# Designing a nanobody against a Wohlfahrtiimonas tail fiber assembly protein

The target is a tail fiber assembly protein from Wohlfahrtiimonas, or possibly one domain of it. The binder is a 122-residue nanobody, numbered sequentially along its chain rather than by an antibody scheme. All structures and binding outcomes here are computed, and none has been measured.

Target sequence: MKTKHFKDKNNNLFGIIIHKENAETWESEIQEDWTEITIEEARDIANPPLTQEELDAQKEAENQAFLASETRRTNDAITVLDDAIEFELATNEEMVQHKELRKYRLMLSRVPNQETWLLNPVWPICPEFFKPKE

Starting design: QVQLQESGGGLVQAGGSLRLSCAAAGRTSSIYAMGWFRQAPGKEREFVGTMFLSDGLTYYADSVKGRFIISRDNAKNTVYLQMNSLKPEDTAVYYCAAQDSNVLRPGRPDYWGQGTQVTVSS

Predicted starting complex, target first:
């Protein structure tokens, strides 16, 4: 069983599966505007190498997503510690953690002000107790 | 006479990942391509990507290239959609689709699944 690959004028990809039942008829299914291509050519059309502009856009999107996620995670943690402090249940360690998280949140809020944002930000150092477990 | 069942949808935060599965059942010996479409509320269903099952060639819409990966389990007639770096605009019902024709046209599937909701929150 073999596959033949084709493209049209607009670089849309198509295929024809060749098997016993169509071995003598499969060529009649080729459309007039199709050009036969190799599988390597089909892969290049399907997944062209990313341009530098596209690679930069991916990196920018990742940086925005990381800032959003880290800010949200930090806010959630501060909210819990705010409650602990309000109800006088915070330990001395939790008081220190609360201050470190508020500083981290502030530094995160300033990342978009860097000249190297959006593509090459410098991230603040995440407090050791707050680093994600991996 | 082909049934497609999606699974793996759900709620995920922006920047996160989610993996959808689609299992094909029934008369699957003539299924030569499987892929994914999606439909956001108020929009037309749009192509996401497909795999030619004969040689593993994958083909994606521009909006998802580099972020979404189609793979398969050769033993199970199952195709997966790994969705990475998710954005709120990826929110949609995702449909598995299959072709049982020897002429593979990625935008023209023959069978559809019921759909699975993917919601990406900010």
């Amino acid at each position: 069983m073999k596959t033949k690959h084709f493209k049209d004028k607009n670089n849309n990809l198509f295929g024809i599966i060749i098997h016993k039942e169509n071995a003598e008829t499969w060529e009649s299914e080729i459309q007039e505007d199709w050009t036969e291509i190799t599988i390597e050519e089909a892969r290049d059309i399907a997944n062209p190498p990313l341009t530098q502009e596209e690679l930069d856009a991916q990196k920018e999107a990742e940086n925005q997503a990381f800032l959003a996620s880290e800010t949200r995670r930090t806010n959630d943690a501060i909210t819990v510690l705010d409650d602990a402090i309000e109800f006088e249940l915070a330990t001395n360690e939790e008081m220190v953690q609360h201050k470190e998280l508020r500083k981290y949140r502030l530094m995160l809020s300033r990342v978009p002000n860097q000249e190297t944002w959006l593509l090459n930000p410098v991230w603040p150092i995440c407090p050791e107790f707050f680093k994600p477990k991996e | 006479q082909v049934q497609l069942q999606e699974s793996g949808g759900g709620l995920v935060q922006a920047g996160g990942s989610l993996r959808l599965s689609c299992a094909a059942a029934g008369r699957t010996s003539s299924i030569y391509a499987m892929g994914w479409f999606r439909q956001a509320p108020g929009k037309e269903r749009e192509f996401v990507g497909t795999m030619f099952l004969s040689d593993g060639l994958t083909y994606y819409a521009d909006s998802v290239k580099g972020r979404f990966i189609i793979s398969r389990d050769n033993a199970k007639n199952t195709v997966y959609l790994q969705m990475n770096s998710l954005k709120p605009e990826d929110t949609a019902v995702y449909y598995c689709a299959a072709q049982d024709s020897n002429v593979l046209r990625p935008g023209r599937p023959d069978y559809w699944g019921q759909g699975t909701q993917v919601t990406v929150s900010s």

The starting design sits against the target's N-terminal strands and a nearby helix. In CDR3, binder Asn102 and Leu104 pair their backbones with target Ile17 and Gly15. In CDR2, Phe52 rests on target His5 and Phe14, Ser54 and Asp55 hydrogen-bond to Thr3 and His5, and Leu57 and Tyr59 lie along the helix that carries Ala42 to Ala46. Binder Tyr32 touches target Met1 and Ile17, while framework Gln13 reaches target Arg72.

Each mutant is made from the best design so far and compared with it. Mutations are always in the binder.

1. Q: What happens with arginine in place of Leu104 and valine in place of Pro106? Leu104 lies on target Gly15 and Ile17, while Pro106 only grazes target Leu13. A: The pair is predicted to destabilize the complex severely, and no reliable pose emerges. A charge may be unwelcome on this nonpolar patch, but the two mutations cannot be judged separately.

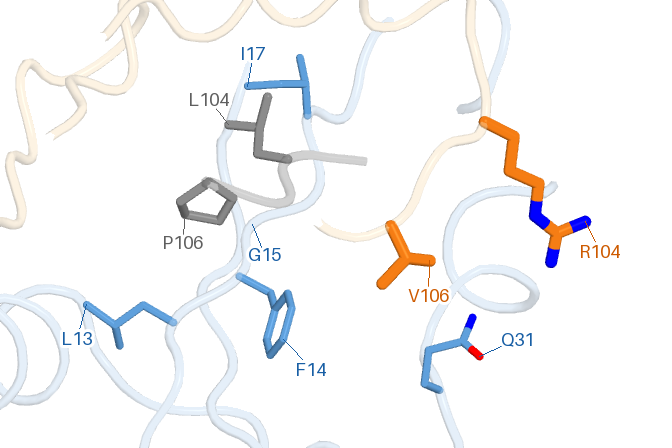
Arginine at 104 and valine at 106 near target Leu13, Gly15 and Ile17, with old side chains gray, new ones orange and target residues blue. Each close-up shows one of several predicted models, with close polar atoms joined by dashes; some don't hold up in repeat predictions, and the text doesn't count them.

2. Q: How does proline fare in place of Asn102, which pairs with the backbone of target Ile17 and touches His19? A: This mutant is expected to be a weaker binder. Proline keeps the backbone bond and leans on Ile17 but gives up His19, which binder Tyr32 now hydrogen-bonds to. That exchange apparently does not make up for the lost asparagine.

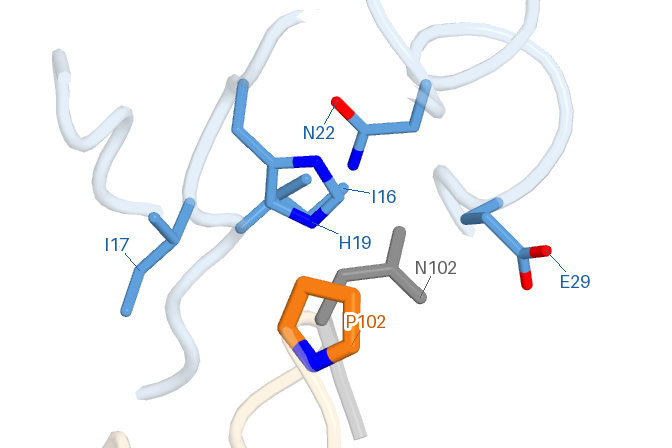
Proline in place of Asn102, with target Ile17 and His19.

3. Q: Ser54 hydrogen-bonds to target Thr3. What does glutamine do in its place? A: It is predicted to boost binding and is carried forward. Gln54 still bonds to Thr3, adds hydrogen bonds to the backbone of target Met1 and Thr3, and lies against Met1 and Lys2. The longer side chain probably brings its amide to backbone groups that serine cannot reach.

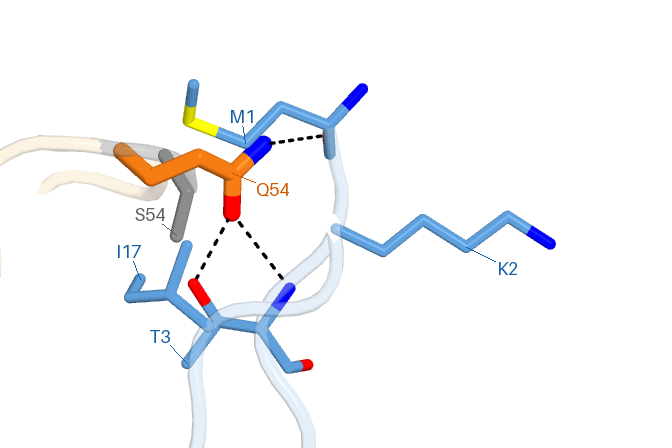
Glutamine in place of Ser54, with target Met1, Lys2 and Thr3.

4. Q: What about arginine in place of Asn102, which now hydrogen-bonds to target His19 as well as pairing with Ile17? A: Binding is predicted to diminish sharply, and the mutant cannot be placed with confidence. A long, positive side chain may fit poorly where a compact amide meets His19.

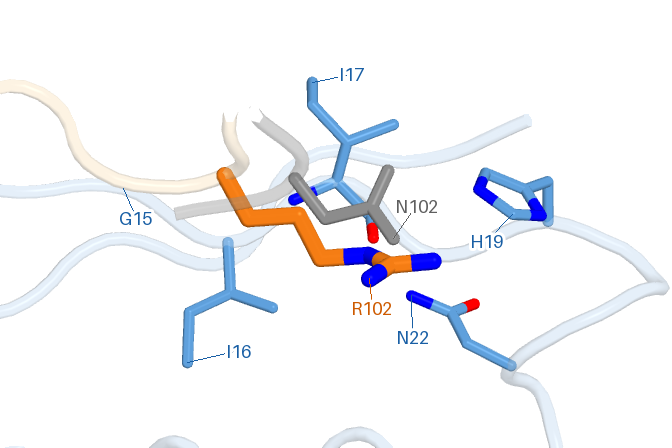
Arginine in place of Asn102, with target Ile17, His19 and Asn22.

5. Q: Leu57 rests on target Ala42 and Arg43. What follows from phenylalanine in its place? A: The mutation is predicted to stabilize the complex and is kept. The ring retains both neighbors and extends to target His5, Leu13, Ile39 and Ala46, while binder Lys65 gains a hydrogen bond to the Ala46 backbone. Phenylalanine seems to fill a space between helix and strands that leucine leaves partly empty.

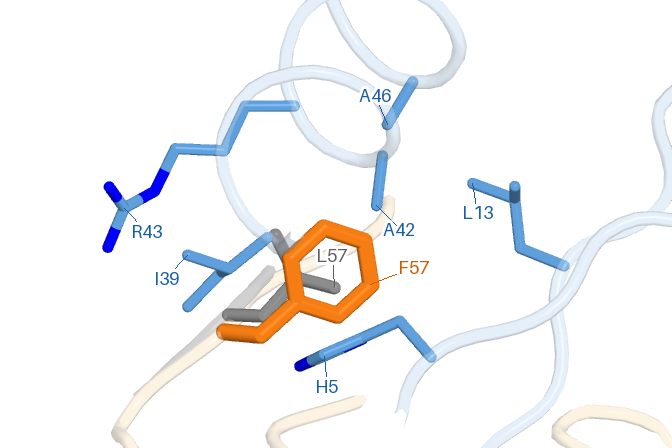
Phenylalanine in place of Leu57, with target His5, Leu13, Ile39, Ala42, Arg43 and Ala46.

6. Q: What is the effect of leucine in place of Phe52, whose ring covers target His5, Phe14 and Gly15? A: The mutant is expected to be a much weaker binder, with no dependable pose. Leucine is still hydrophobic, so what goes missing is probably the broad, flat face that suits the target's rings and the opening over its glycine.

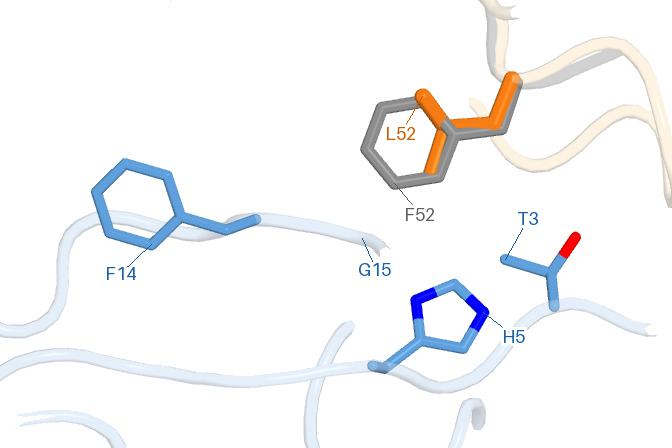
Leucine in place of Phe52, with target His5, Phe14 and Gly15.

7. Q: Tyr59 lies against target Leu13 and Ala46. How does arginine do in its place? A: It is predicted to impair binding heavily, leaving the pose uncertain. Both target side chains are nonpolar and would likely offer a charged group nothing in return for the water it sheds.

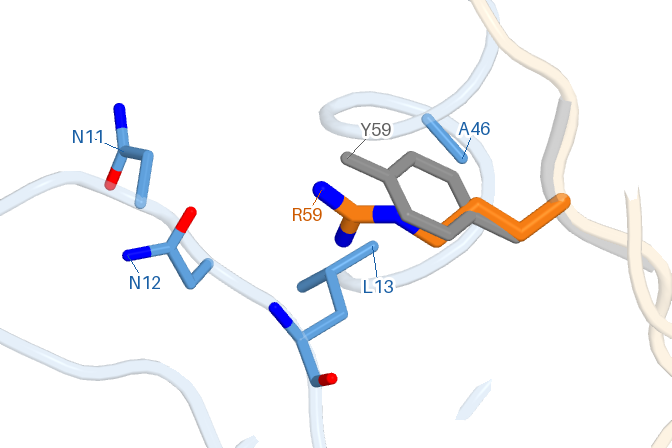
Arginine in place of Tyr59, with target Leu13 and Ala46.

8. Q: What comes of isoleucine in place of Phe57, which spans target His5, Leu13, Ile39, Ala42, Arg43 and Ala46? A: Predicted binding diminishes greatly, and Ile57 touches only His5 and Ile39. Binder Phe52 also loses target His5 and Phe14, and Gln54 loses its bond to the Thr3 backbone. A shorter side chain that branches near the backbone may seat the whole loop differently.

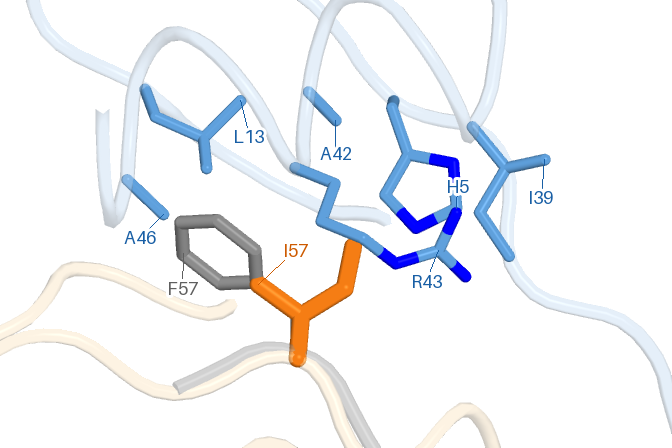
Isoleucine in place of Phe57, with target His5, Ile39, Ala42, Arg43 and Ala46.

9. Q: What happens with isoleucine in place of Leu104 and asparagine in place of Gly107? Leu104 sits on target Gly15 and Ile17, and Gly107 has no lasting target contact. A: Predicted binding is essentially unchanged, and neither mutation is adopted. Ile104 reproduces leucine's packing and backbone bond, while Asn107 finds no steady partner. A hydrophobic side chain of the same size appears to serve at 104.

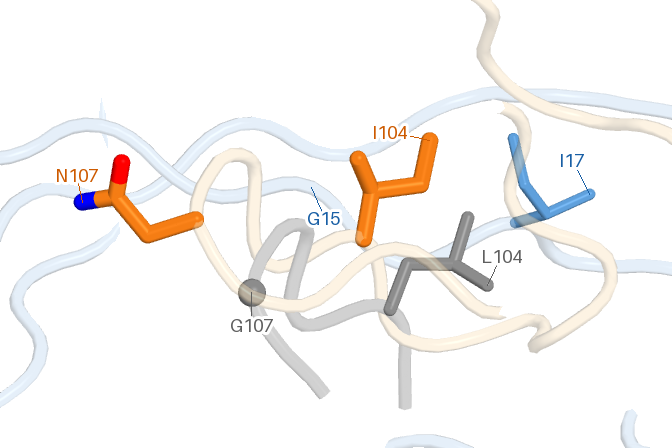
Isoleucine at 104 and asparagine at 107, with target Gly15 and Ile17.

10. Q: And glutamine in place of Leu104, on the same patch of target Gly15 and Ile17? A: This is predicted to destabilize the complex badly, and no convincing pose is found. Glutamine could in principle make the same backbone bond, which suggests that the nonpolar side chain itself matters here.

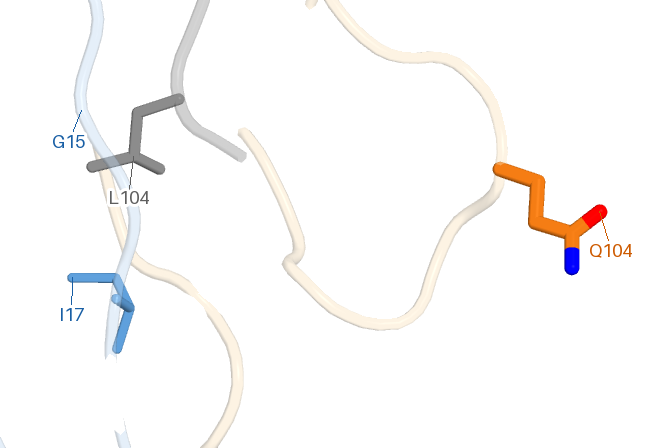
Glutamine in place of Leu104, with target Gly15 and Ile17.

11. Q: Asp55 hydrogen-bonds to target His5 and touches Thr3 and Ile39, while Leu104 covers target Gly15 and Ile17. What do glutamate in place of Asp55 and serine in place of Leu104 do? A: A far weaker binder is expected, with no trustworthy placement. Losing the hydrophobic side chain at 104 could be enough, as mutant 10 suggests, so glutamate's own effect remains unknown.

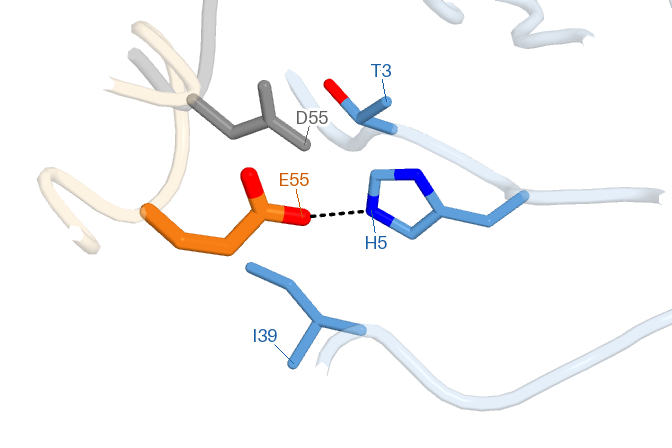
Glutamate in place of Asp55, with target Thr3, His5 and Ile39.

12. Q: What results from serine in place of Gln54 and glutamate in place of Asn102? Gln54 engages target Met1 through Thr3, and Asn102 bonds to target Ile17 and His19. A: Together they are predicted to impair binding. Ser54 keeps only a hydrogen bond to Thr3, whereas Glu102 preserves the bonds to Ile17 and His19 and adds packing on Ile17. Undoing the gain of mutant 3 may account for the decline, leaving glutamate's share unclear.

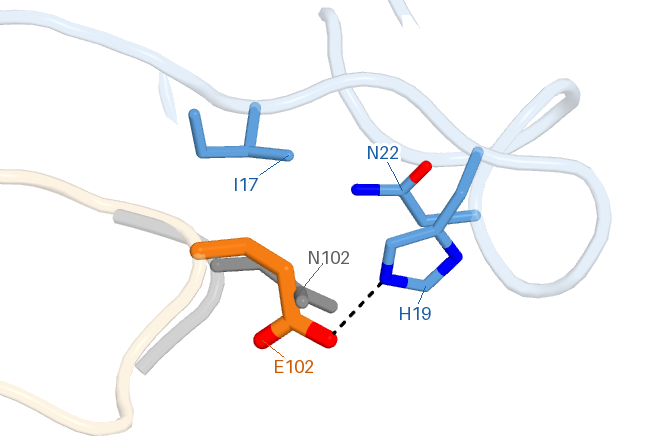
Glutamate in place of Asn102, with target Ile17, His19 and Asn22.

13. Q: How does glycine perform in place of Asn102, the partner of target Ile17 and His19? A: It is predicted to diminish binding steeply, and the complex has no well-defined pose. Glycine has no side chain to offer His19, and its flexibility may loosen the backbone pairing.

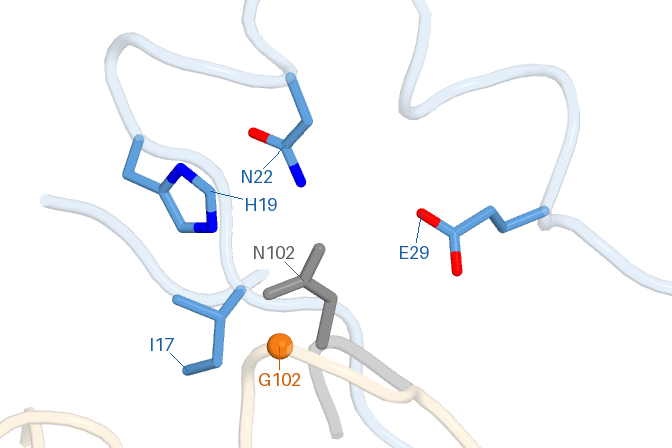
Glycine in place of Asn102, with target Ile17 and His19.

14. Q: What about leucine in place of Tyr59, which touches target Leu13 and Ala46, together with asparagine in place of Gly107, which stays off the interface? A: The pair is predicted to improve binding, and both are carried forward. Leu59 meets the same residues as tyrosine and Asn107 has no steady contact, so the contacts do not explain the gain. Leucine plausibly suits this nonpolar patch, but neither mutation is tested alone.

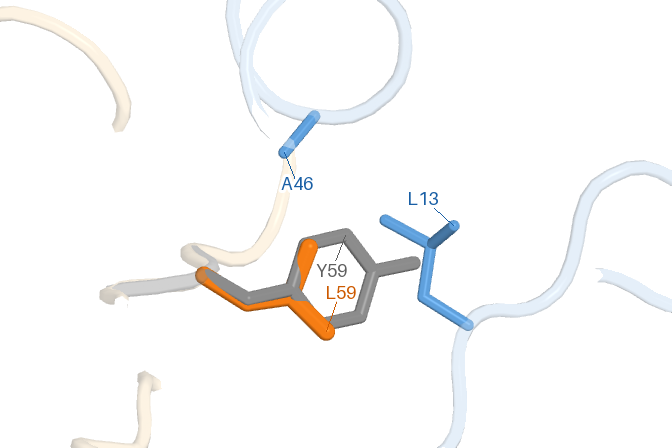
Leucine in place of Tyr59, with target Leu13 and Ala46.

15. Q: Phe57 now nestles among target His5, Ile39, Ala42, Arg43 and Ala46. What does tyrosine do in its place? A: The complex is predicted to be greatly destabilized, with no credible pose. The only addition is a hydroxyl, which may lack room or a hydrogen-bond partner in this pocket.

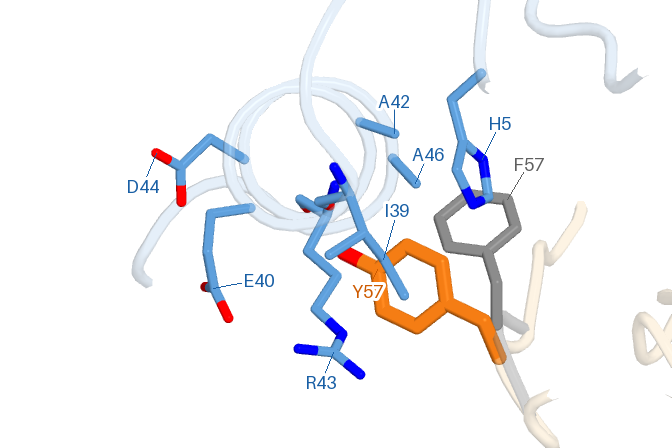
Tyrosine in place of Phe57, with target His5, Ile39, Ala42, Arg43 and Ala46.

16. Q: What is the effect of methionine in place of Val103, which rests on target Glu29 and Trp34? A: The mutant is expected to be a weaker binder. Met103 touches the same residues, but binder Gln13 loses its hold on target Arg72. The larger side chain may shift the nanobody a little, though the local contacts give no clear reason.

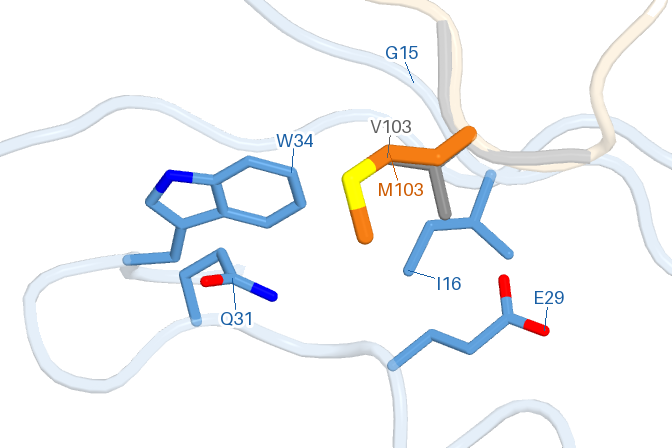
Methionine in place of Val103, with target Glu29, Gln31 and Trp34.

The best design overall is mutant 14, which differs from the start by Gln54, Phe57, Leu59 and Asn107. It is expected to be a much stronger binder than the starting design, and its interface is modelled with confidence.

Final design: QVQLQESGGGLVQAGGSLRLSCAAAGRTSSIYAMGWFRQAPGKEREFVGTMFLQDGFTLYADSVKGRFIISRDNAKNTVYLQMNSLKPEDTAVYYCAAQDSNVLRPNRPDYWGQGTQVTVSS

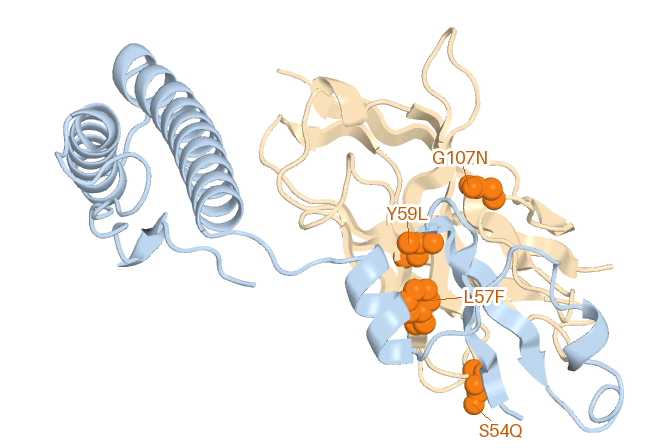
The whole final complex, with the target pale blue, the binder pale orange and the side chains that differ from the start as orange spheres.

For this target, the predictions favor a binder whose CDR3 pairs with the backbone at target Gly15 and Ile17. They prefer asparagine at binder position 102 beside target His19, compact valine at 103, and leucine or isoleucine at 104. In CDR2 they favor phenylalanine at 52 over the strands, glutamine at 54 to reach the target's N-terminus, phenylalanine at 57 against the helix, and a hydrophobic residue at 59, with leucine doing best alongside Asn107. Asp55 keeps its bond to target His5 in the final design, although it is never varied alone.

The predictions argue against polar or charged side chains at 104, arginine at 59, leucine at 52, methionine at 103, and proline, glycine or arginine at 102. At 57 both isoleucine and tyrosine fare poorly, so that pocket appears to select for shape as well as hydrophobicity.